The starting design was a nanobody of 113 residues, set against a DUF1488 family protein from Sphingomonas gei, or possibly a single domain of it. All structures and binding effects described here were predicted by a model, and experiments might show otherwise.

Target sequence: MTADQLEIDTRSVFDNIDARQVEFEAEVDGDDYQFAVQYSVLEALTGEAPDGDAEIKFNQMIDAVKDASLAALSRDSDREIIVVSENDLDQ

Starting nanobody, numbered sequentially rather than by an antibody scheme: QVQLVESGGGLVQPGRSLRLSCAASGYTGIFGAMAWYRQAPGKQRELVASINRQGRTHYADSVKGRFTISRDNGKNTVYLQMNSLKPEDTAVYYCNVVLEDYWGQGTQVTVSS

Predicted complex (target, then binder):
């Protein structure tokens, strides 16, 4: 129940173009975590690769991004940065 | 508390230019990604251009090469330079702070011969 409450710090959202990922900080169950959502996740969700609009796509698909981020956290919560990949979408 | 105010719209002839401004108040930091959207009567609101905090831009295909988005972080202001205006650009233009869901009231742009 509480693991599906991911609260993004919207001011932390950063489009890391060189790494091809959107980075953000979020709170889950009172703990702070660092996430990196790969561009491939945003492309899978929207049908188009980010090209200067990664934050638009991130926001457009925010509910799916949150779900995938929680899935990634559940798999490997011990990392400094939780990388969200296509494998974390739906199952 | 955060307010976005668009300005610079008007009635112009095809081929002319307009410069839109969006001034933000009530916020003490630098906004993340900001965008211009437009909505013509009877149509869905569509993205025109966006610019992130680092200055990376994106444009809708219909305006690429004609419109330029820019920002002045020191003034919390985003601009849209619209060149070579066409009747199809007629719409209400809105500025938006993408992740914060802040919107302005809109400014009308009408391109008519």
């Amino acid at each position: 129940m509480t693991a599906d409450q991911l609260e993004i710090d919207t001011r932390s959202v950063f489009d890391n173009i060189d790494a091809r990922q959107v980075e953000f900080e979020a709170e889950v169950d009172g703990d702070d975590y660092q996430f990196a959502v790969q561009y491939s996740v945003l492309e899978a969700l929207t049908g188009e690769a980010p090209d200067g609009d990664a934050e638009i796509k991130f926001n457009q698909m925010i509910d799916a991004v949150k779900d995938a981020s929680l899935a990634a956290l559940s798999r490997d919560s011990d990392r400094e940065i939780i990388v969200v990949s296509e494998n974390d979408l739906d199952q | 508390q955060v307010q976005l105010v668009e300005s610079g719209g008007g009635l112009v002839q095809p081929g002319r230019s307009l410069r839109l401004s969006c001034a933000a108040s009530g916020y003490t930091g630098i906004f993340g990604a900001m965008a211009w959207y437009r909505q013509a009567p009877g149509k869905q609101r569509e993205l025109v251009a966006s610019i992130n905090r680092q200055g990376r831009t994106h444009y809708a295909d219909s305006v690429k090469g004609r419109f330029t988005i820019s920002r002045d972080n020191g003034k919390n202001t985003v601009y849209l330079q619209m060149n070579s205006l066409k009747p199809e650009d007629t719409a209400v233009y809105y500025c938006n702070v993408v992740l914060e869901d802040y919107w302005g009231q809109g400014t009308q742009v009408t391109v008519s011969s």

The nanobody used all three CDR loops. In CDR1, Y27 leaned on and hydrogen-bonded to target R11, while A33 touched target E55. In CDR2, Q54 lay against target F14, R56 covered target I17 and G52 and formed a salt bridge with D51, and H58 rested along the target's D51–D53 loop. S50, framework residue L47 and V98 of CDR3 gathered around the helical target residue I56. Further along CDR3, L99 sat among target T10, V13, F58 and N59, and E100 made polar bonds to T10 and R11.

Each trial was compared with the baseline, the best design up to that point. Substitutions always refer to the nanobody.

## Trial 1: S50Y

S50Y, in CDR2, was predicted to be strongly deleterious. The small serine had fitted against target I56, and with tyrosine the complex could not be modelled with confidence. There was probably too little room for an aromatic ring.

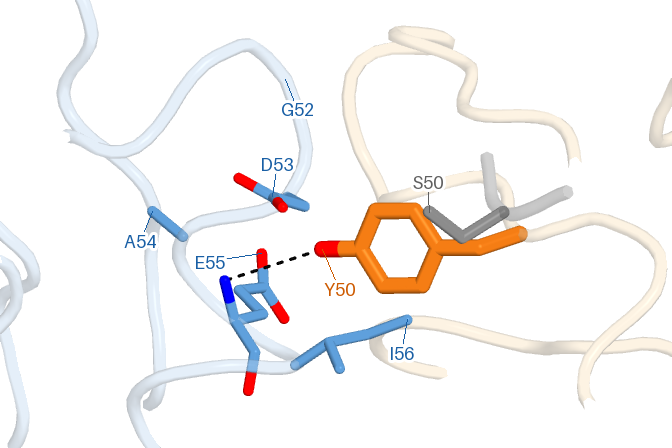
S50Y near target G52, E55 and I56, with the old side chain gray, the new one orange and the target's residues blue. Dashes in these pictures mark polar contacts in a single prediction; a bond that most other predictions lack is treated as absent in the text.

## Trial 2: Q54S+V98L

Q54S+V98L ranked far worse than the baseline. Q54 had touched target F14, while V98 had contacted target I56 and N59 and hydrogen-bonded to N59 through its backbone. No reliable binding mode emerged for the variant, and the damage could not be assigned to either substitution.

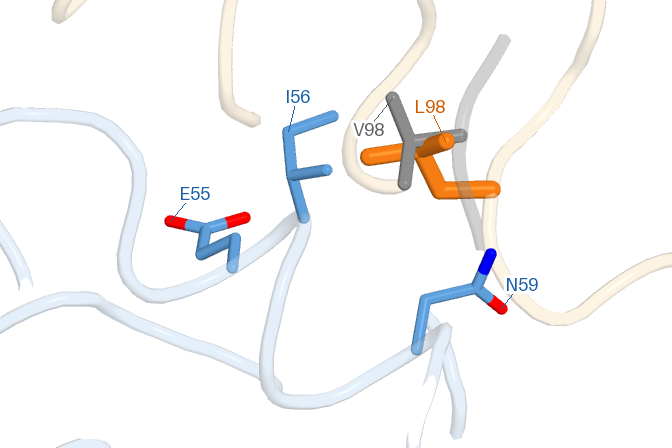
V98L beside target E55, I56 and N59.

## Trial 3: R56K+V98I

The pair R56K+V98I was expected to hurt. Lysine still lay over target I17 and G52 but, despite its positive charge, did not reproduce the salt bridge to D51. Isoleucine stayed against target I56 and N59 without the backbone hydrogen bond. Either loss might have contributed.

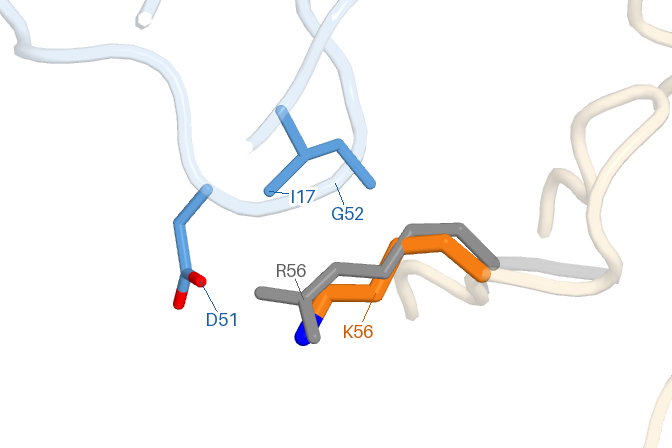
R56K with target I17, D51 and G52.

## Trial 4: Q54N

Shortening the amide side chain with Q54N was predicted to weaken binding. Asparagine still touched target F14, and the backbone of nanobody A33 even gained a hydrogen bond to target E55. The contacts therefore did not explain the decline.

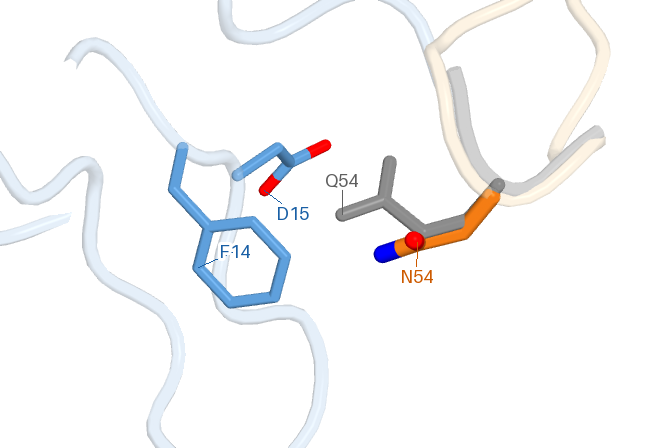
Q54N next to target F14 and D15.

## Trial 5: V98I

V98I on its own ranked worse. Like valine, isoleucine met target I56 and N59 and made the backbone hydrogen bond to N59. With the same partners retained, a tight site that accommodated the extra carbon poorly was a plausible cause. This substitution may also have accounted for some of the decline in trial 3.

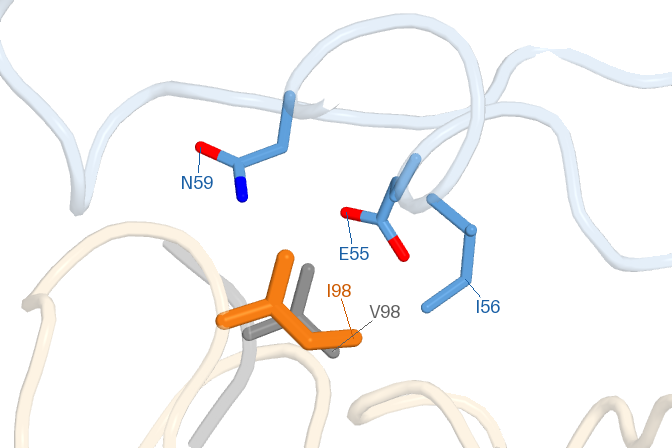
V98I alongside target E55, I56 and N59.

## Trial 6: Y27A+G32D

In CDR1, Y27A+G32D was predicted to be beneficial, and it became the baseline. Alanine gave up the tyrosine's hold on target R11, and aspartate put a negative charge near target E55 where glycine had made no lasting contact. Both looked unfavorable in isolation, but other nanobody residues gained partners: the T28 backbone hydrogen-bonded to R11, F31 settled against R11, and N52 hydrogen-bonded to E55. A rearrangement of the loop may have outweighed the local costs, although neither substitution could be credited separately.

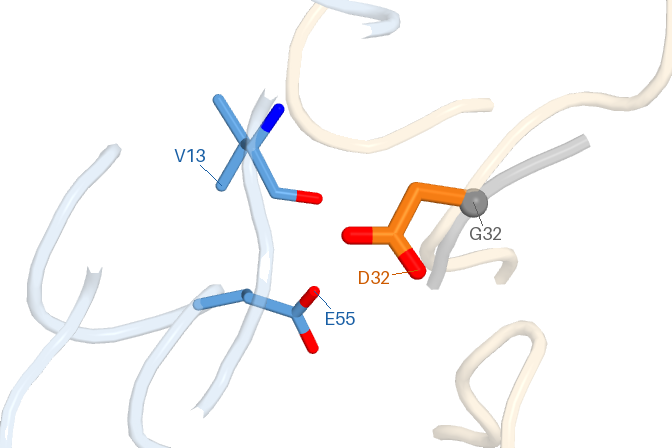
G32D in the vicinity of target V13 and E55.

## Trial 7: L99P

L99P was expected to hurt badly. Leucine had filled a partly hydrophobic site formed by target T10, V13, F58 and N59, whereas the proline variant had no dependable placement on the target. Proline reaches less far, lacks a backbone NH and restricts the chain, so it could have both vacated the site and distorted CDR3.

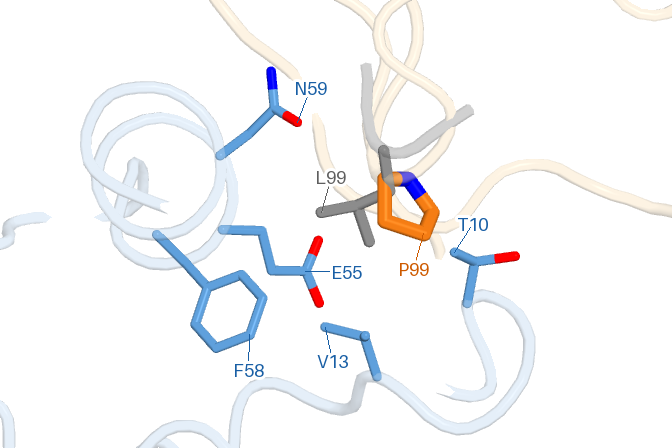
L99P amid target T10, V13, E55, F58 and N59.

## Trial 8: Q54Y

Q54Y was predicted to weaken binding greatly. In the current baseline, Q54 both touched target F14 and hydrogen-bonded to the backbone of D15. Tyrosine kept only the F14 contact. An aromatic neighbor for the phenylalanine was apparently no replacement for a flexible amide that could reach the strand's backbone.

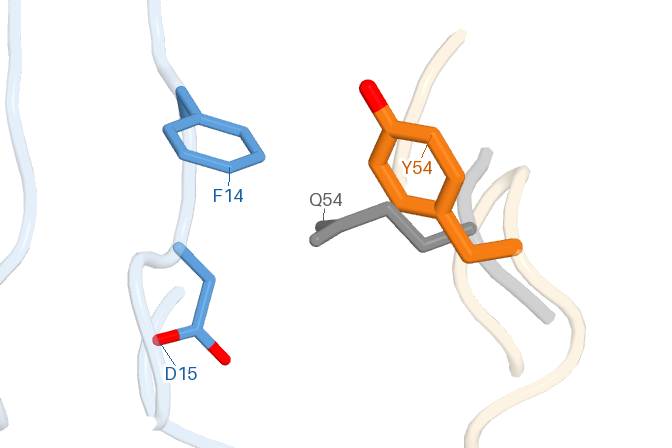
Q54Y beside target F14 and D15.

## Trial 9: R56K+V98M

Together, R56K+V98M ranked much worse. R56 had been resting on target I17 and G52, by now without its salt bridge, and V98 on target I56 and N59. The variant's position on the target was uncertain. A poor fit for the longer methionine would agree with trial 5, but the lysine's share remained unknown.

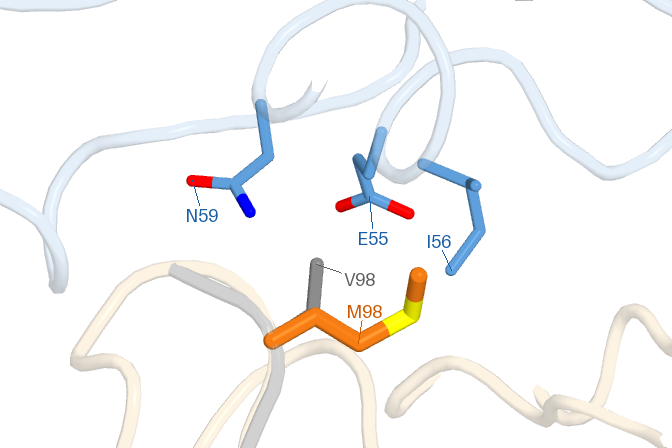
V98M near target E55, I56 and N59, with the variant laid onto the earlier design's pose.

## Trial 10: A33V

The CDR1 substitution A33V was expected to help and was carried forward. Alanine had touched only target E55, while valine also reached target I56. The added methyl groups probably filled spare room beside this hydrophobic helix residue, enough to offset the loss of close packing between nanobody N52 and E55.

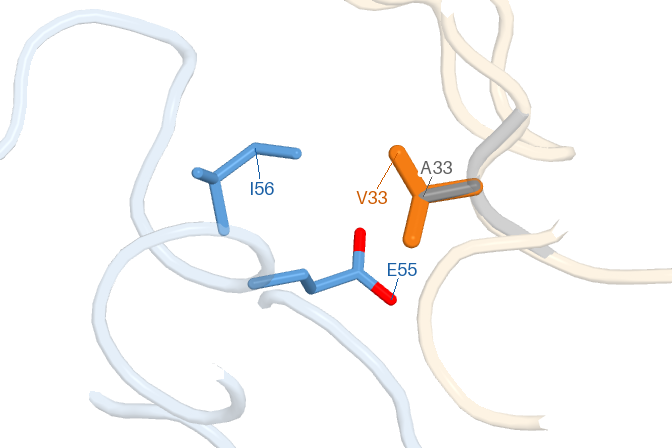
A33V with target E55 and I56.

## Trial 11: R56I

R56I was predicted to strengthen binding and joined the baseline. Isoleucine preserved the arginine's contacts with target I17 and G52 and added D15, against which nanobody Q54 now also lay. Since the arginine was no longer paired with target D51, its charge may have offered little, and a compact, branched side chain seemed better suited to the surface around I17.

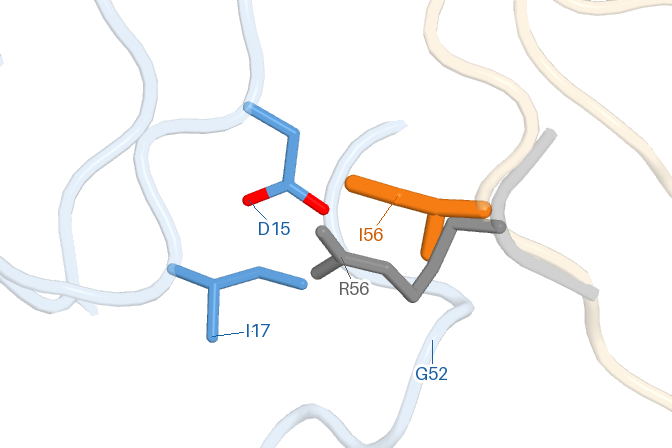
R56I next to target D15, I17 and G52.

## Trial 12: H58K

The prediction for H58K was strongly deleterious. Histidine had lain against target G52 and D53 and hydrogen-bonded to the backbone of D51. With lysine, no trustworthy complex was obtained. Although the acidic loop might seem to invite a positive charge, the ring's shape and hydrogen-bond geometry probably mattered more.

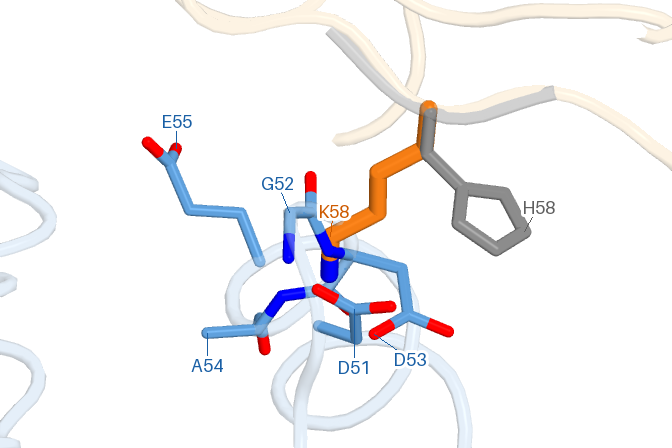
H58K along target D51 to E55, with the variant laid onto the earlier design's pose.

## Trial 13: T57I

T57I was predicted to be neutral, and the baseline was retained. Threonine and isoleucine alike only grazed target G52, so the added hydrophobic surface had little to bury itself against. Elsewhere, nanobody E100 lost its packing with target R11 at no evident cost.

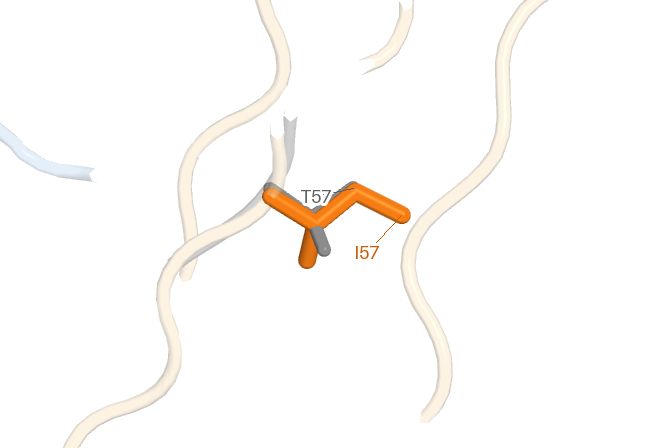
T57I, with no target residue close enough to be drawn.

## Trial 14: T28L+I56T

T28L+I56T ranked about level with the baseline and was not adopted. Position 28 bonded to target R11 through its backbone, which leucine could do equally well. Threonine at nanobody position 56 kept target I17 and G52, although both it and Q54 lost their packing against D15. Unless the substitutions offset each other, this suggested that a compact, branched shape at position 56 mattered more than the extra D15 contact.

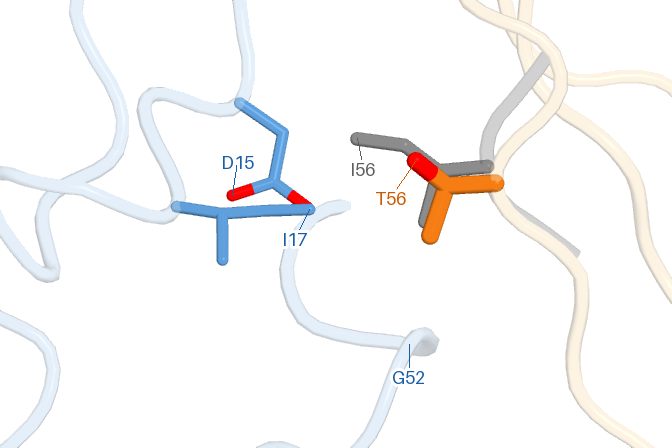
Nanobody substitution I56T near target D15, I17 and G52.

## Trial 15: T57L

T57L was expected neither to help nor to hurt, and the baseline stood. Leucine brushed target D51 as well as G52, and nanobody E100 again lost its packing with target R11. As in trial 13, position 57 seemed too peripheral to matter much.

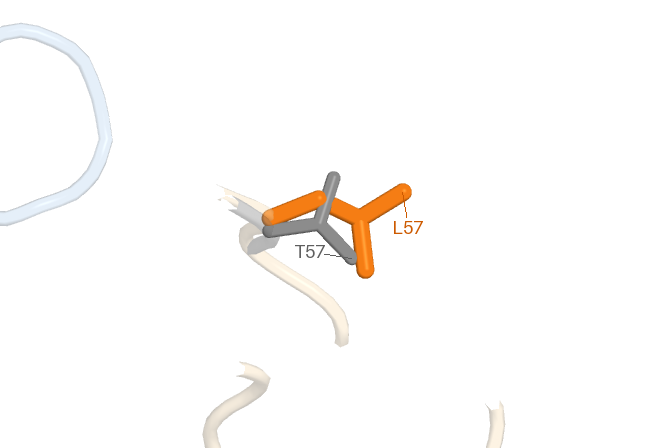
T57L, with no target residue near enough to appear.

## Trial 16: L99Y

The predicted effect of L99Y was neutral, so leucine stayed. Tyrosine retained target T10, V13, F58 and N59, and added both contact and a hydrogen bond with E55. Meanwhile, nanobody F31 and E100 no longer lay against target R11, and E100 lost its hydrogen bond to T10. The site evidently accepted a ring, but the gains and losses appeared to cancel.

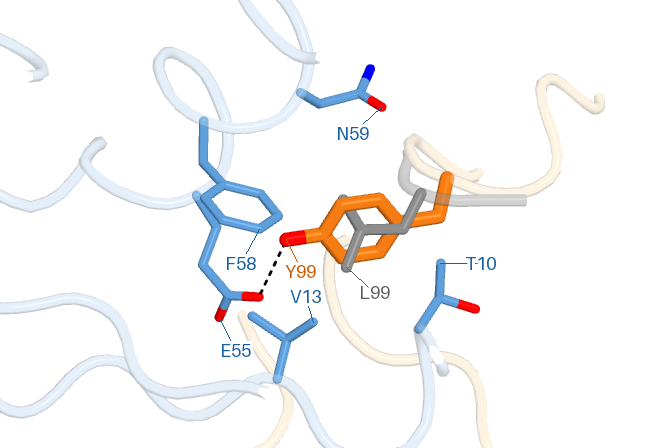
L99Y among target T10, V13, E55, F58 and N59.

## Trial 17: Q54N

Made on the current baseline, Q54N again ranked worse. Glutamine had lain against target F14 and D15 and hydrogen-bonded to the D15 backbone. Asparagine merely skimmed F14, and nanobody I56 also lost touch with D15. The same amide on a shorter arm apparently could not span the gap.

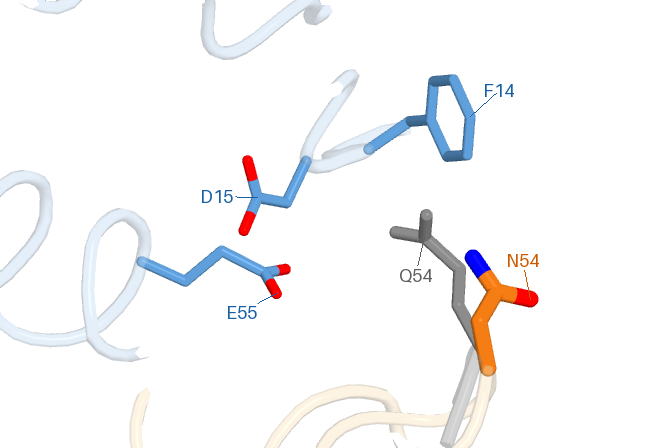
Q54N with target F14, D15 and E55.

## Trial 18: Q54G

Q54G was predicted to weaken binding severely. Glycine kept none of the glutamine's contacts with target F14 and D15. The effect also spread, as nanobody L47 parted from target I56 and nanobody I56 from target D15. Q54 may therefore have helped to seat the surrounding interface.

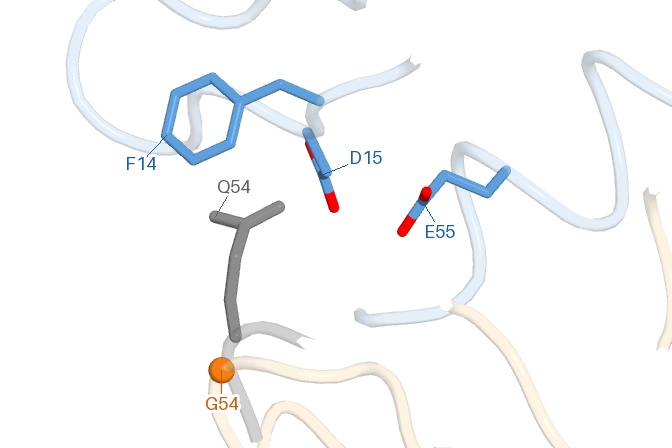
Q54G in the region of target F14, D15 and E55.

## Trial 19: D32I+Q54D

D32I+Q54D was expected to be highly deleterious, and the baseline was unchanged. The pair removed the negative charge near target E55 but replaced the glutamine at target F14 and D15 with a shorter, acidic residue. No convincing binding mode was found. Aspartate next to D15 was a likely culprit, given the other results at position 54, but the effect of D32I was not isolated.

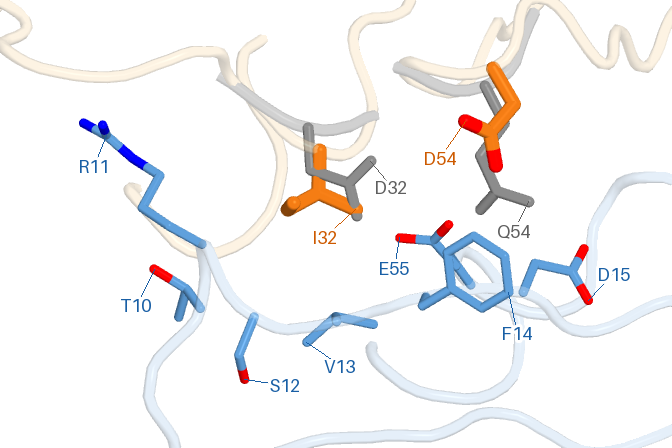
D32I+Q54D near target T10 to D15 and E55, with the variant laid onto the earlier design's pose.

## The resulting design

The best design was the baseline established in trial 11, carrying Y27A+G32D+A33V+R56I. It ranked far better than the start, and its interface was predicted with confidence.

Final nanobody: QVQLVESGGGLVQPGRSLRLSCAASGATGIFDVMAWYRQAPGKQRELVASINRQGITHYADSVKGRFTISRDNGKNTVYLQMNSLKPEDTAVYYCNVVLEDYWGQGTQVTVSS

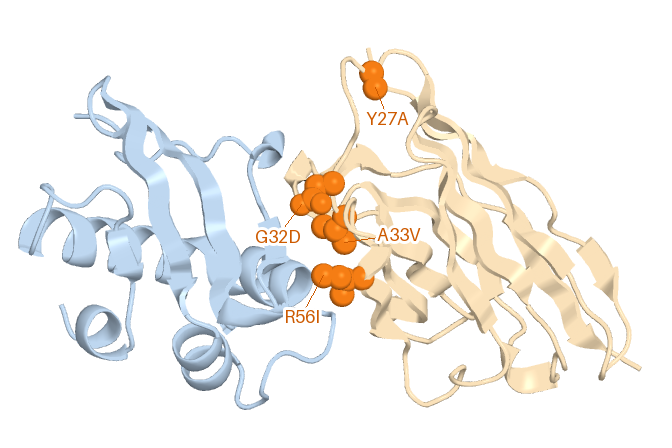
The whole final complex, with the target pale blue, the nanobody pale orange and the side chains that differ from the start as orange spheres.

## What the target favored

Around target I56 and N59, the predictions favored small, closely fitting nanobody side chains: serine at 50 and valine at 98, supported by L47. Valine also improved on alanine at 33, although only its E55 contact persisted in the final model. The site formed by target T10, V13, F58 and N59 suited a substantial side chain at 99, either leucine or tyrosine. Over target I17 and G52, a compact, branched residue at 56 was preferred, with isoleucine ahead of arginine.

The favored polar contacts often involved the target's backbone: glutamine at 54 reached D15, histidine at 58 reached D51, and R53 reached R11. Target R11 was further held by the nanobody's T28 backbone, F31 and a salt bridge from E100, while N52 bonded to target E55. A27 and D32 were supported only as a pair, and position 57 offered little to gain.

The predictions argued against bulk at 50, anything tried that was larger than valine at 98, proline at 99, lysine at 58, and every tested replacement for glutamine at 54. On this acidic surface, they favored side chains of suitable length and shape over positive charge alone.